Designing an antibody Fv against YerC/YecD

The target is the bacterial TrpR-like protein YerC/YecD, possibly a single domain of it: MNAKLRTKETAMLCQAFLALEAEEECLAFFEDLLTVQELQSIAQRLAVAQLLDQGQTYEDIARLTGASSATISRVKRALAFGADGYRLVLDRLAKAR

The starting Fv, numbered sequentially along each chain, is: VH: QVQLLESGAVLARPGTSVKISCKASGFGILLVAIHWVKQRPGQGLEWIGGNIPYWDSTMYDPKFQGRVTITADTSTSTVFMELSSLRSEDTAVYYCARGKNMSLAYWGQGTLVTVSS VL: DIQMTQSPSSLSASVGDRVTITCKASQDIELMVSWYQQKPEKAPKSLIYYATRLEDGVPSRFSGSGSGTDYTLTISSLQPEDFATYYCLQNYLSPYTFGGGTKVEIK

Co-folded model of the target and the binder:
């Protein structure tokens, strides 16, 4: 939907993620691709989205994830009004054992 | 299809305990919040607590803390609520509900607990 | 605890009427409100989440609005199947609290 996200670079990045087949492959790629802080930030946002989706409070989410209220509010808006990327992934994760 | 199936109605005496089950089908419960809600006859809804197994996070309304235990068995996709030291005011329907969309999106059929002397 | 003051506690309305139900929170709850419909001897059914978002399969005559402490559920044109009790719920702070309910009756 967002035209700014449609670049040759982002297309290659999407294909690289789709090529990963196991958790250890993901971790190896993330270690090379991201700083520790970048990985922690991305992982935190996903945890916040998952906890929000399940109806957890701001206080519990902050305690469990260390996220700021600003981060929680930003993720909340994306979960409710975004491109449904969180919705897609969270549904698939909930079906997995 | 997402379904929550609760255990059958219970007739109990004061001072005893009851354990209600809520079996999930159509999804795994590891990353899912299952909440419990009480409704006394002719009364409104009252939240009891909830649990997410992945986060090892169990929350209780303080009014029930000490008498209620919520546990989960992820291998059978079943959540349990045990209420001890039963009183007459515990006579109610007890619902389990699945968290989704920042709300309680799917509900079990309810379990009637009747406490009588 | 956050108090959710729901009003009115009951109302009588005719098919086709516009119905509004309000919930007032004792503090700002940042849109963390959901709305439920309950018919006699049935489990509640989710209608609205995040104050304004319609659950899948819920008719478009239902809408939610509000911000801060004041939230509203509106039924634009009441239908026979809408006679039920309605509840709001806040999940901004634990413990989660429901409003007292609004019984919508035929009259």
């Amino acid at each position: 939907m967002n035209a700014k996200l449609r670049t040759k670079e982002t297309a290659m990045l999407c294909q690289a993620f789709l090529a990963l087949e196991a958790e250890e492959e993901c971790l190896a790629f993330f270690e090379d691709l991201l700083t520790v802080q970048e990985l922690q930030s991305i992982a935190q946002r996903l945890a916040v989205a998952q906890l929000l989706d399940q109806g957890q409070t701001y206080e519990d989410i902050a305690r469990l994830t260390g996220a700021s209220s600003a981060t929680i509010s930003r993720v909340k808006r994306a979960l409710a009004f975004g491109a449904d990327g969180y919705r897609l992934v969270l549904d698939r994760l909930a079906k997995a054992r | 299809q997402v379904q929550l199936l609760e255990s059958g109605a219970v007739l109990a005496r004061p001072g005893t305990s009851v354990k209600i089950s809520c079996k999930a089908s159509g999804f795994g419960i590891l990353l899912v919040a299952i909440h419990w809600v009480k409704q006394r006859p002719g009364q409104g809804l009252e939240w009891i607590g909830g649990n997410i197994p992945y986060w090892d996070s169990t929350m209780y309304d303080p009014k029930f803390q000490g008498r209620v235990t919520i546990t989960a068995d992820t291998s059978t996709s079943t959540v349990f609520m045990e209420l001890s030291s039963l009183r007459s005011e515990d006579t109610a329907v007890y619902y389990c509900a699945r968290g989704k969309n920042m709300s309680l999106a799917y509900w079990g059929q309810g379990t009637l607990v009747t406490v009588s002397s | 605890d956050i108090q959710m003051t729901q009003s009115p506690s009951s109302l009588s309305a005719s098919v086709g009427d516009r119905v509004t139900i309000t919930c007032k929170a004792s503090q700002d709850i940042e849109l963390m409100v959901s709305w439920y419909q309950q018919k006699p001897e049935k489990a509640p059914k989710s209608l609205i989440y995040y104050a304004t978002r319609l659950e899948d399969g819920v008719p478009s005559r239902f809408s939610g609005s509000g911000s801060g402490t004041d939230y509203t559920l509106t039924i634009s044109s009441l239908q026979p199947e809408d006679f039920a009790t309605y509840y709001c719920l806040q999940n901004y702070l634990s413990p989660y609290t429901f409003g007292g309910g609004t019984k919508v009756e035929i009259k």

All structures and binding effects here are computed by a model, not measured.

What does heavy-chain L30Y/K100Y do to the starting design?

Result: It is predicted to boost binding and becomes the incumbent. In CDR-H1, Tyr30 rests against target Arg97, which leucine only grazed. In CDR-H3, Tyr100 trades lysine's salt bridge with target Asp91 for hydrogen bonds and packing with both Arg87 and Asp91. Either swap could be responsible.

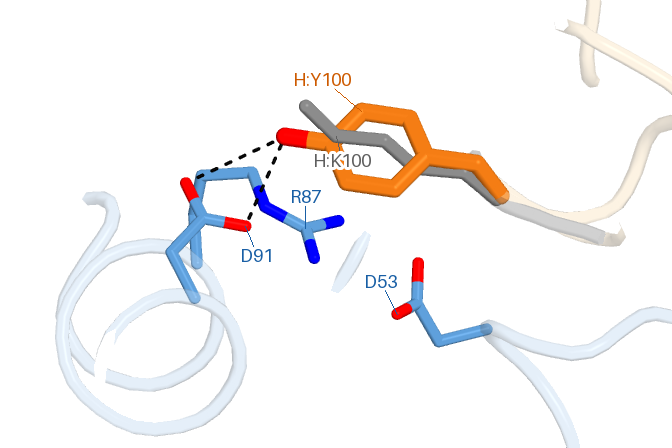
Heavy-chain K100Y beside target Asp53, Arg87 and Asp91, with the old side chain gray, the new one orange and target residues blue. In every panel, a dashed line is a polar contact in that particular model; the text follows the consensus of the predictions, so the two can differ.

How does heavy-chain G99K in CDR-H3 compare with the incumbent?

Result: The swap is expected to hurt and is dropped. Lysine lies against target Gln54 and Gly55, but the hydrogen bonds to Gln54 from heavy-chain His35 and the Gly99 backbone disappear. A long side chain probably crowds this spot.

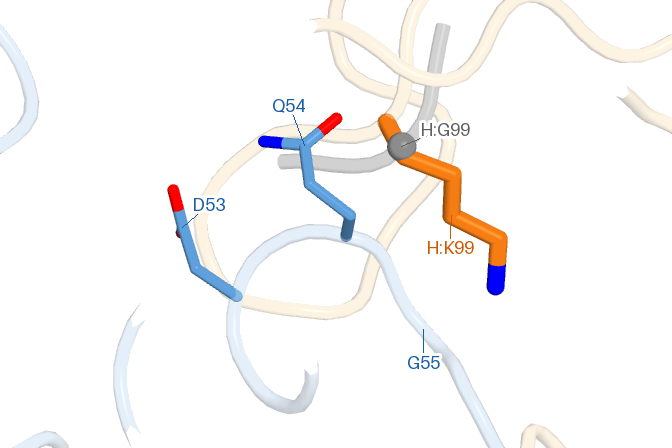
Heavy-chain G99K near target Asp53, Gln54 and Gly55.

What follows from light-chain Y92H in CDR-L3?

Result: A predicted boost to binding makes this the incumbent. Histidine keeps tyrosine's packing and backbone hydrogen bond with target Tyr58. Elsewhere, light-chain Arg53 gains packing on target Ala80 while light-chain Glu30 loses hydrogen bonds, so the contacts offer no clear explanation.

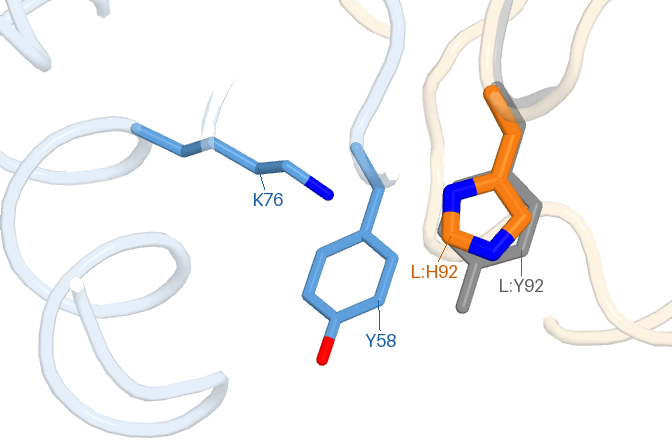
Light-chain Y92H with target Tyr58 and Lys76.

What is the effect of light-chain R53L in CDR-L2?

Result: Predicted binding is about the same, and arginine stays. Leucine still covers target Ala80 and Phe81 but cannot hydrogen-bond to the Ala80 backbone, suggesting that nonpolar contact suffices here.

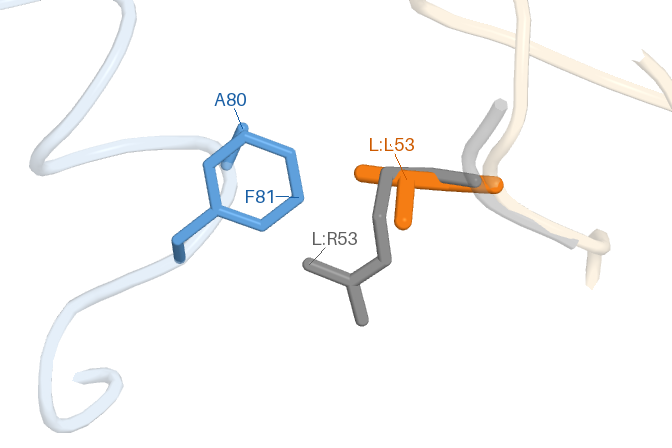
Light-chain R53L beside target Ala80 and Phe81.

How does a design with heavy-chain W55L in CDR-H2 fare?

Result: It is predicted to diminish binding and is set aside. Tryptophan covers target Ala47, Leu51 and Leu64 and hydrogen-bonds to Gln50. Leucine hardly reaches this surface, so being hydrophobic appears insufficient without the ring's size and hydrogen-bond donor.

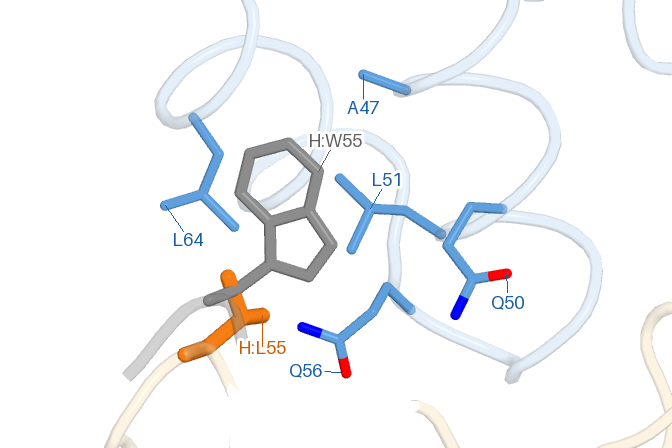
Heavy-chain W55L among target Ala47, Gln50, Leu51, Gln56 and Leu64.

What happens with heavy-chain Y100N?

Result: This is expected to hurt, so tyrosine remains. Asparagine keeps hydrogen bonds to target Asp53 and Arg87 but loses Asp91 and the ring's packing. It is probably too short to span the charged pair.

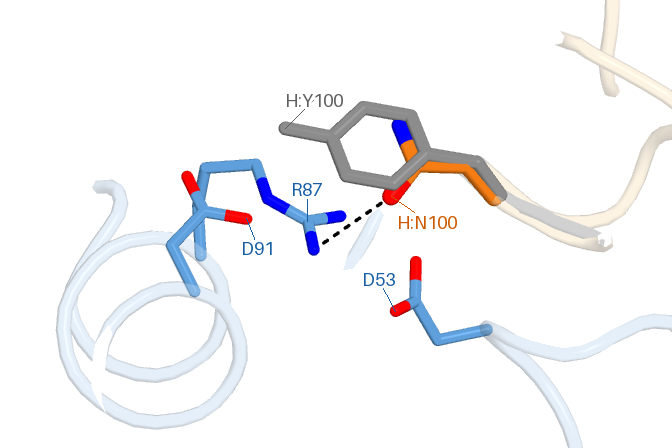
Heavy-chain Y100N with target Asp53, Arg87 and Asp91.

Where does light-chain L93F in CDR-L3 leave binding?

Result: Little change is predicted, and the incumbent stands. Leucine skims target Thr57 and Tyr58, whereas phenylalanine leans on Glu59. A nonpolar ring may have little to gain against an acidic residue.

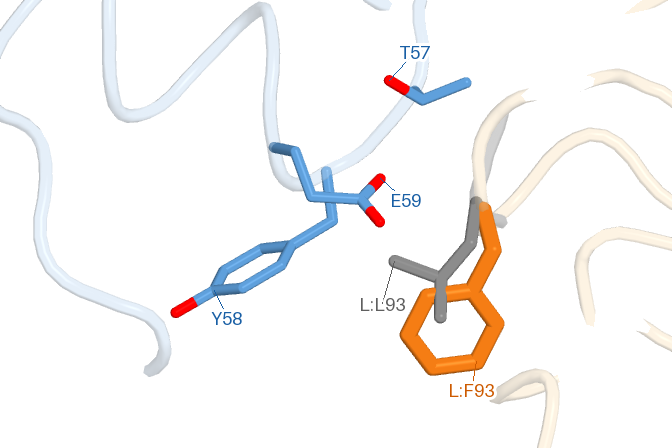
Light-chain L93F near target Thr57, Tyr58 and Glu59.

What comes of heavy-chain Y30L/W55Y?

Result: The pair is predicted to diminish binding and is not kept. Leu30 still contacts target Arg97. Tyr55 preserves tryptophan's contacts with target Gln50, Leu51 and Leu64 but misses Ala47. Both side chains shrink, and either could account for the loss.

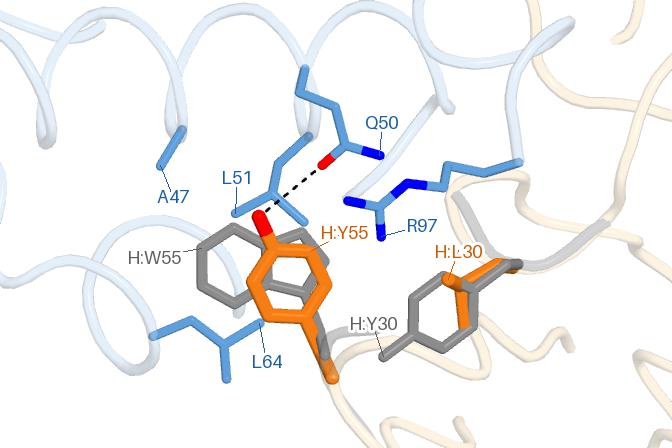
Heavy-chain Y30L/W55Y with target Ala47, Gln50, Leu51, Leu64 and Arg97.

How does heavy-chain Y30E fare together with light-chain N91H?

Result: The combination is expected to hurt, leaving the incumbent in place. Glu30 adds a salt bridge with target Arg97, but His91 in CDR-L3 loses asparagine's hydrogen bond to the target Gly55 backbone. Any benefit from the charge pair seems outweighed, though the swaps cannot be judged separately.

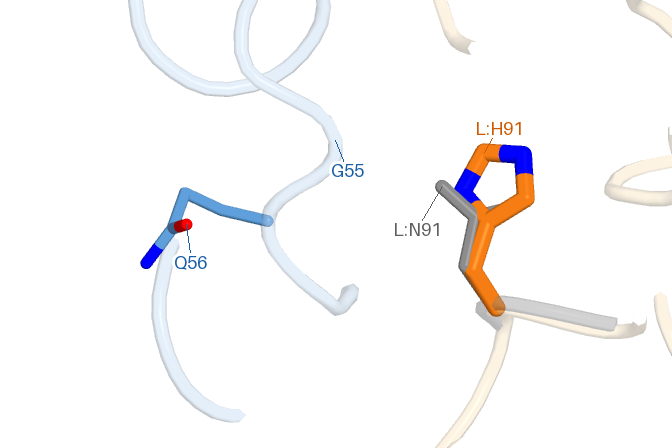
Light-chain N91H beside target Gly55 and Gln56.

What does heavy-chain G28K in CDR-H1 do?

Result: Predicted binding holds about level, so glycine stays. The backbone hydrogen bond to target Ala94 survives, and lysine adds contact with Arg97. The main chain probably does the useful work here.

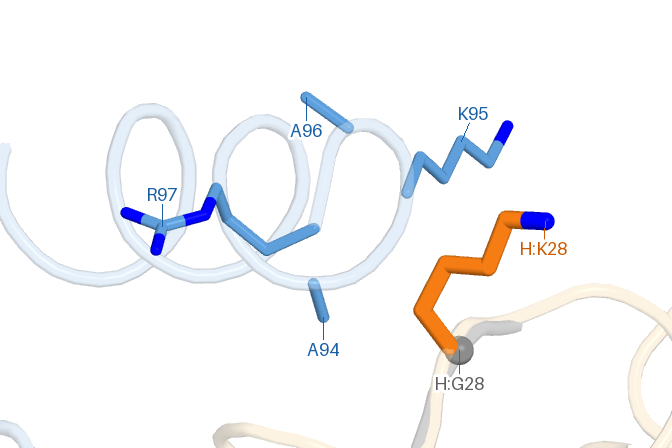
Heavy-chain G28K near target Ala94, Lys95, Ala96 and Arg97.

What about heavy-chain W55Y/Y100R with light-chain M32D?

Result: This design is predicted to diminish binding and is discarded. Tyr55 again misses target Ala47. Arg100 forms a salt bridge with target Asp91 but brings positive charge close to Arg87. In CDR-L1, Asp32 replaces methionine's packing on target Lys76 with a salt bridge, while light-chain Glu30 loses its own. Any of these could contribute.

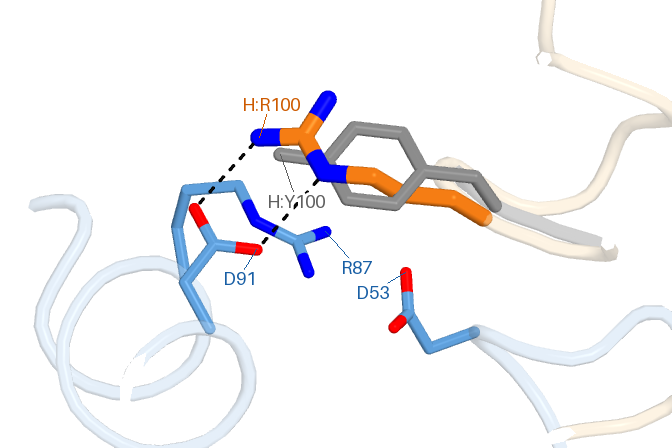
Heavy-chain Y100R with target Asp53, Arg87 and Asp91.

How does light-chain Y50D in CDR-L2 affect the design?

Result: Aspartate is expected to hurt and is not carried forward. Tyrosine lies across target Lys76, Ala80 and Phe81. Aspartate offers only a salt bridge to Lys76, and light-chain Glu30 again loses that pairing. Broad packing seems to be sacrificed merely to relocate a charge pair.

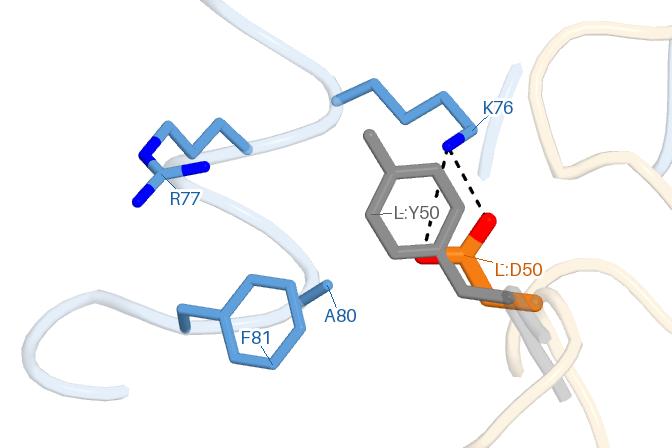
Light-chain Y50D beside target Lys76, Arg77, Ala80 and Phe81.

What follows from light-chain S94W/Y96F in CDR-L3?

Result: Binding is predicted to diminish, and the incumbent holds. Trp94 contacts target Gln56, Thr57 and Asp60, far more than serine did. Phe96 keeps tyrosine's packing but not its hydrogen bond to target Gly55. Light-chain Asn91 and His92 also lose hydrogen bonds to the target backbone, so the pair may displace the loop.

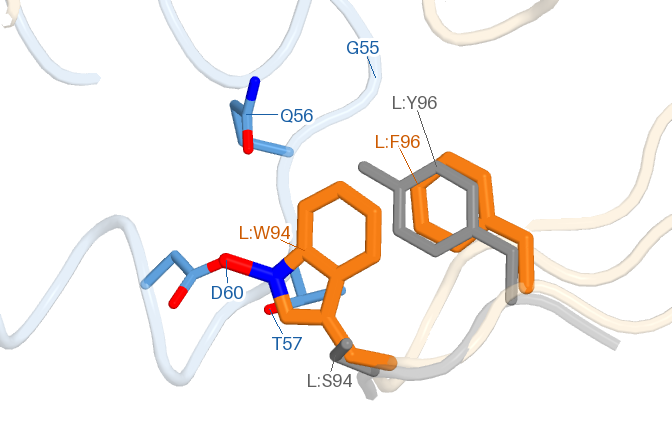
Light-chain S94W/Y96F with target Gly55, Gln56, Thr57 and Asp60.

What comes of heavy-chain L31Y/I52L with light-chain T52S?

Result: Together they are expected to help, giving a new incumbent. Heavy-chain Tyr31 keeps leucine's contacts with target Gln50 and Leu93 and also reaches Arg97. Heavy-chain residue 52 shifts its packing from target Gln54 to Leu51 and Gln56. Light-chain residue 52 only brushes target Phe81, before and after. Better heavy-chain packing is a plausible cause, but no swap is isolated.

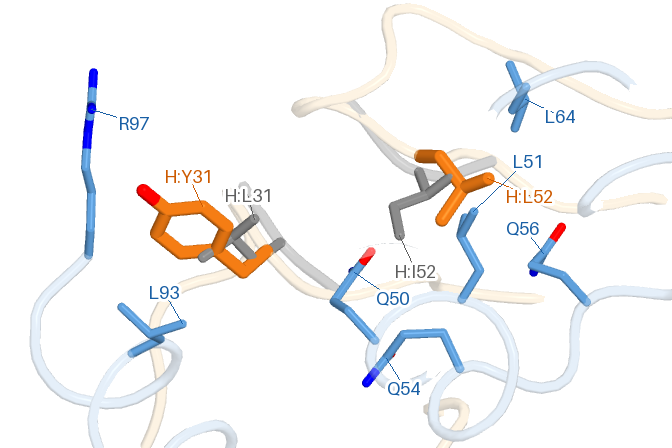
Heavy-chain L31Y/I52L among target Gln50, Leu51, Gln54, Gln56, Leu64, Leu93 and Arg97.

What does heavy-chain Y30S do?

Result: It is predicted to diminish binding, so tyrosine is retained. In the incumbent, Tyr30 both lies against target Arg97 and shares a backbone hydrogen bond with it. Serine loses both, suggesting that the ring helps hold the target's C-terminus close.

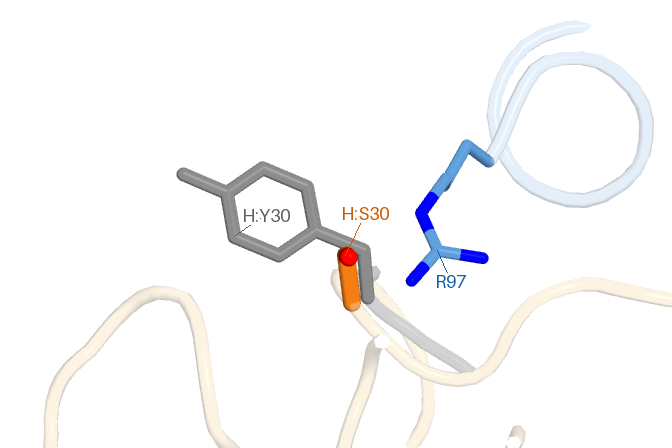
Heavy-chain Y30S beside target Arg97.

How does light-chain Y96L compare with the incumbent?

Result: Leucine is predicted to boost binding, and this design takes over. It gives up tyrosine's hydrogen bond to target Gly55 and makes only glancing contact with Gly55 and Thr57. The contacts do not explain the gain, but that hydrogen bond appears dispensable.

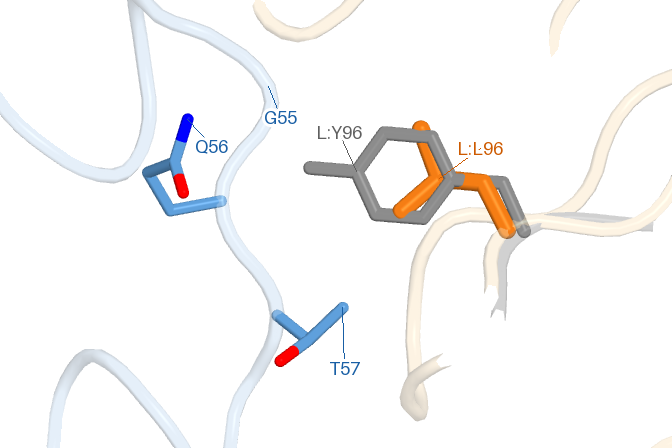
Light-chain Y96L near target Gly55, Gln56 and Thr57.

What is the effect of heavy-chain A33I in CDR-H1?

Result: It is expected neither to help nor to hurt, and alanine stays. Isoleucine keeps the packing and backbone hydrogen bond with target Gln54 and reaches Gln56. Heavy-chain Leu52 loses its own Gln56 contact, so packing may simply be redistributed.

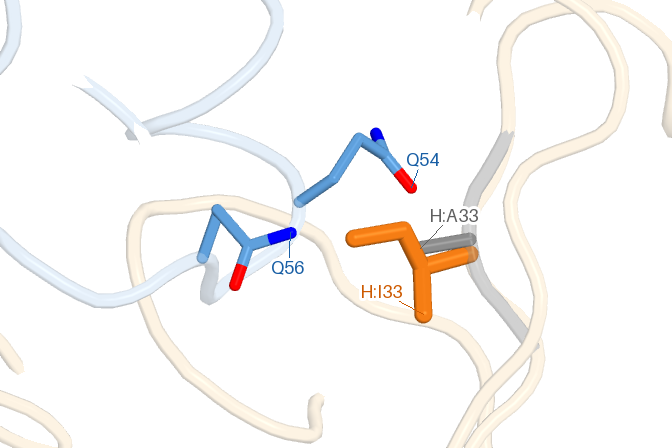
Heavy-chain A33I with target Gln54 and Gln56.

The best design carries heavy-chain L30Y/L31Y/I52L/K100Y and light-chain T52S/Y92H/Y96L. It is predicted to bind far better than the start, with a confidently modelled interface: VH: QVQLLESGAVLARPGTSVKISCKASGFGIYYVAIHWVKQRPGQGLEWIGGNLPYWDSTMYDPKFQGRVTITADTSTSTVFMELSSLRSEDTAVYYCARGYNMSLAYWGQGTLVTVSS VL: DIQMTQSPSSLSASVGDRVTITCKASQDIELMVSWYQQKPEKAPKSLIYYASRLEDGVPSRFSGSGSGTDYTLTISSLQPEDFATYYCLQNHLSPLTFGGGTKVEIK

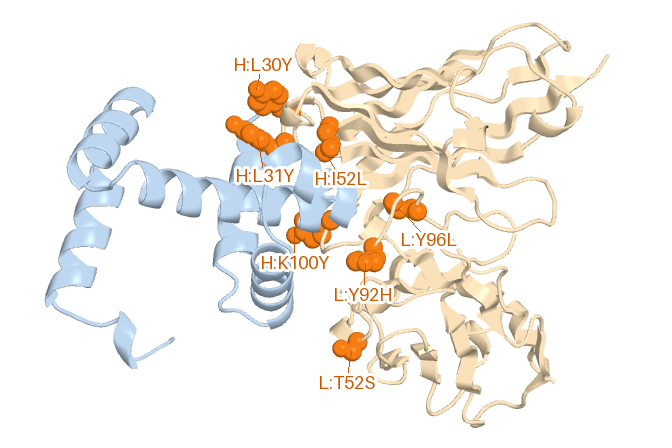
The final complex, with the target pale blue, the binder pale orange and side chains that differ from the start as orange spheres.

What does this target want from a binder? The predictions favor a hydrogen-bond network around target Asp53, Gln54 and Gly55, supplied by heavy-chain Ala33, His35 and residues 99 to 102, along with light-chain Asn91. Much of it involves backbone atoms, and glycine is preferred to lysine at heavy-chain position 99.

Around that core, the predictions favor large aromatic side chains: heavy-chain Trp55 on the target's Ala47, Leu51 and Leu64 patch, heavy-chain Tyr100 across Arg87 and Asp91, heavy-chain Tyr30 against Arg97, and light-chain Tyr50 over Lys76, Ala80 and Phe81. In light-chain CDR-L3, however, the smaller His92 and Leu96 are preferred to tyrosine. Heavy-chain positions 28 and 33 and light-chain positions 53 and 93 tolerate the alternatives tried.

The predictions argue against shrinking those aromatic anchors, trading their packing for salt bridges, or adding bulk that disturbs hydrogen bonds to the target backbone.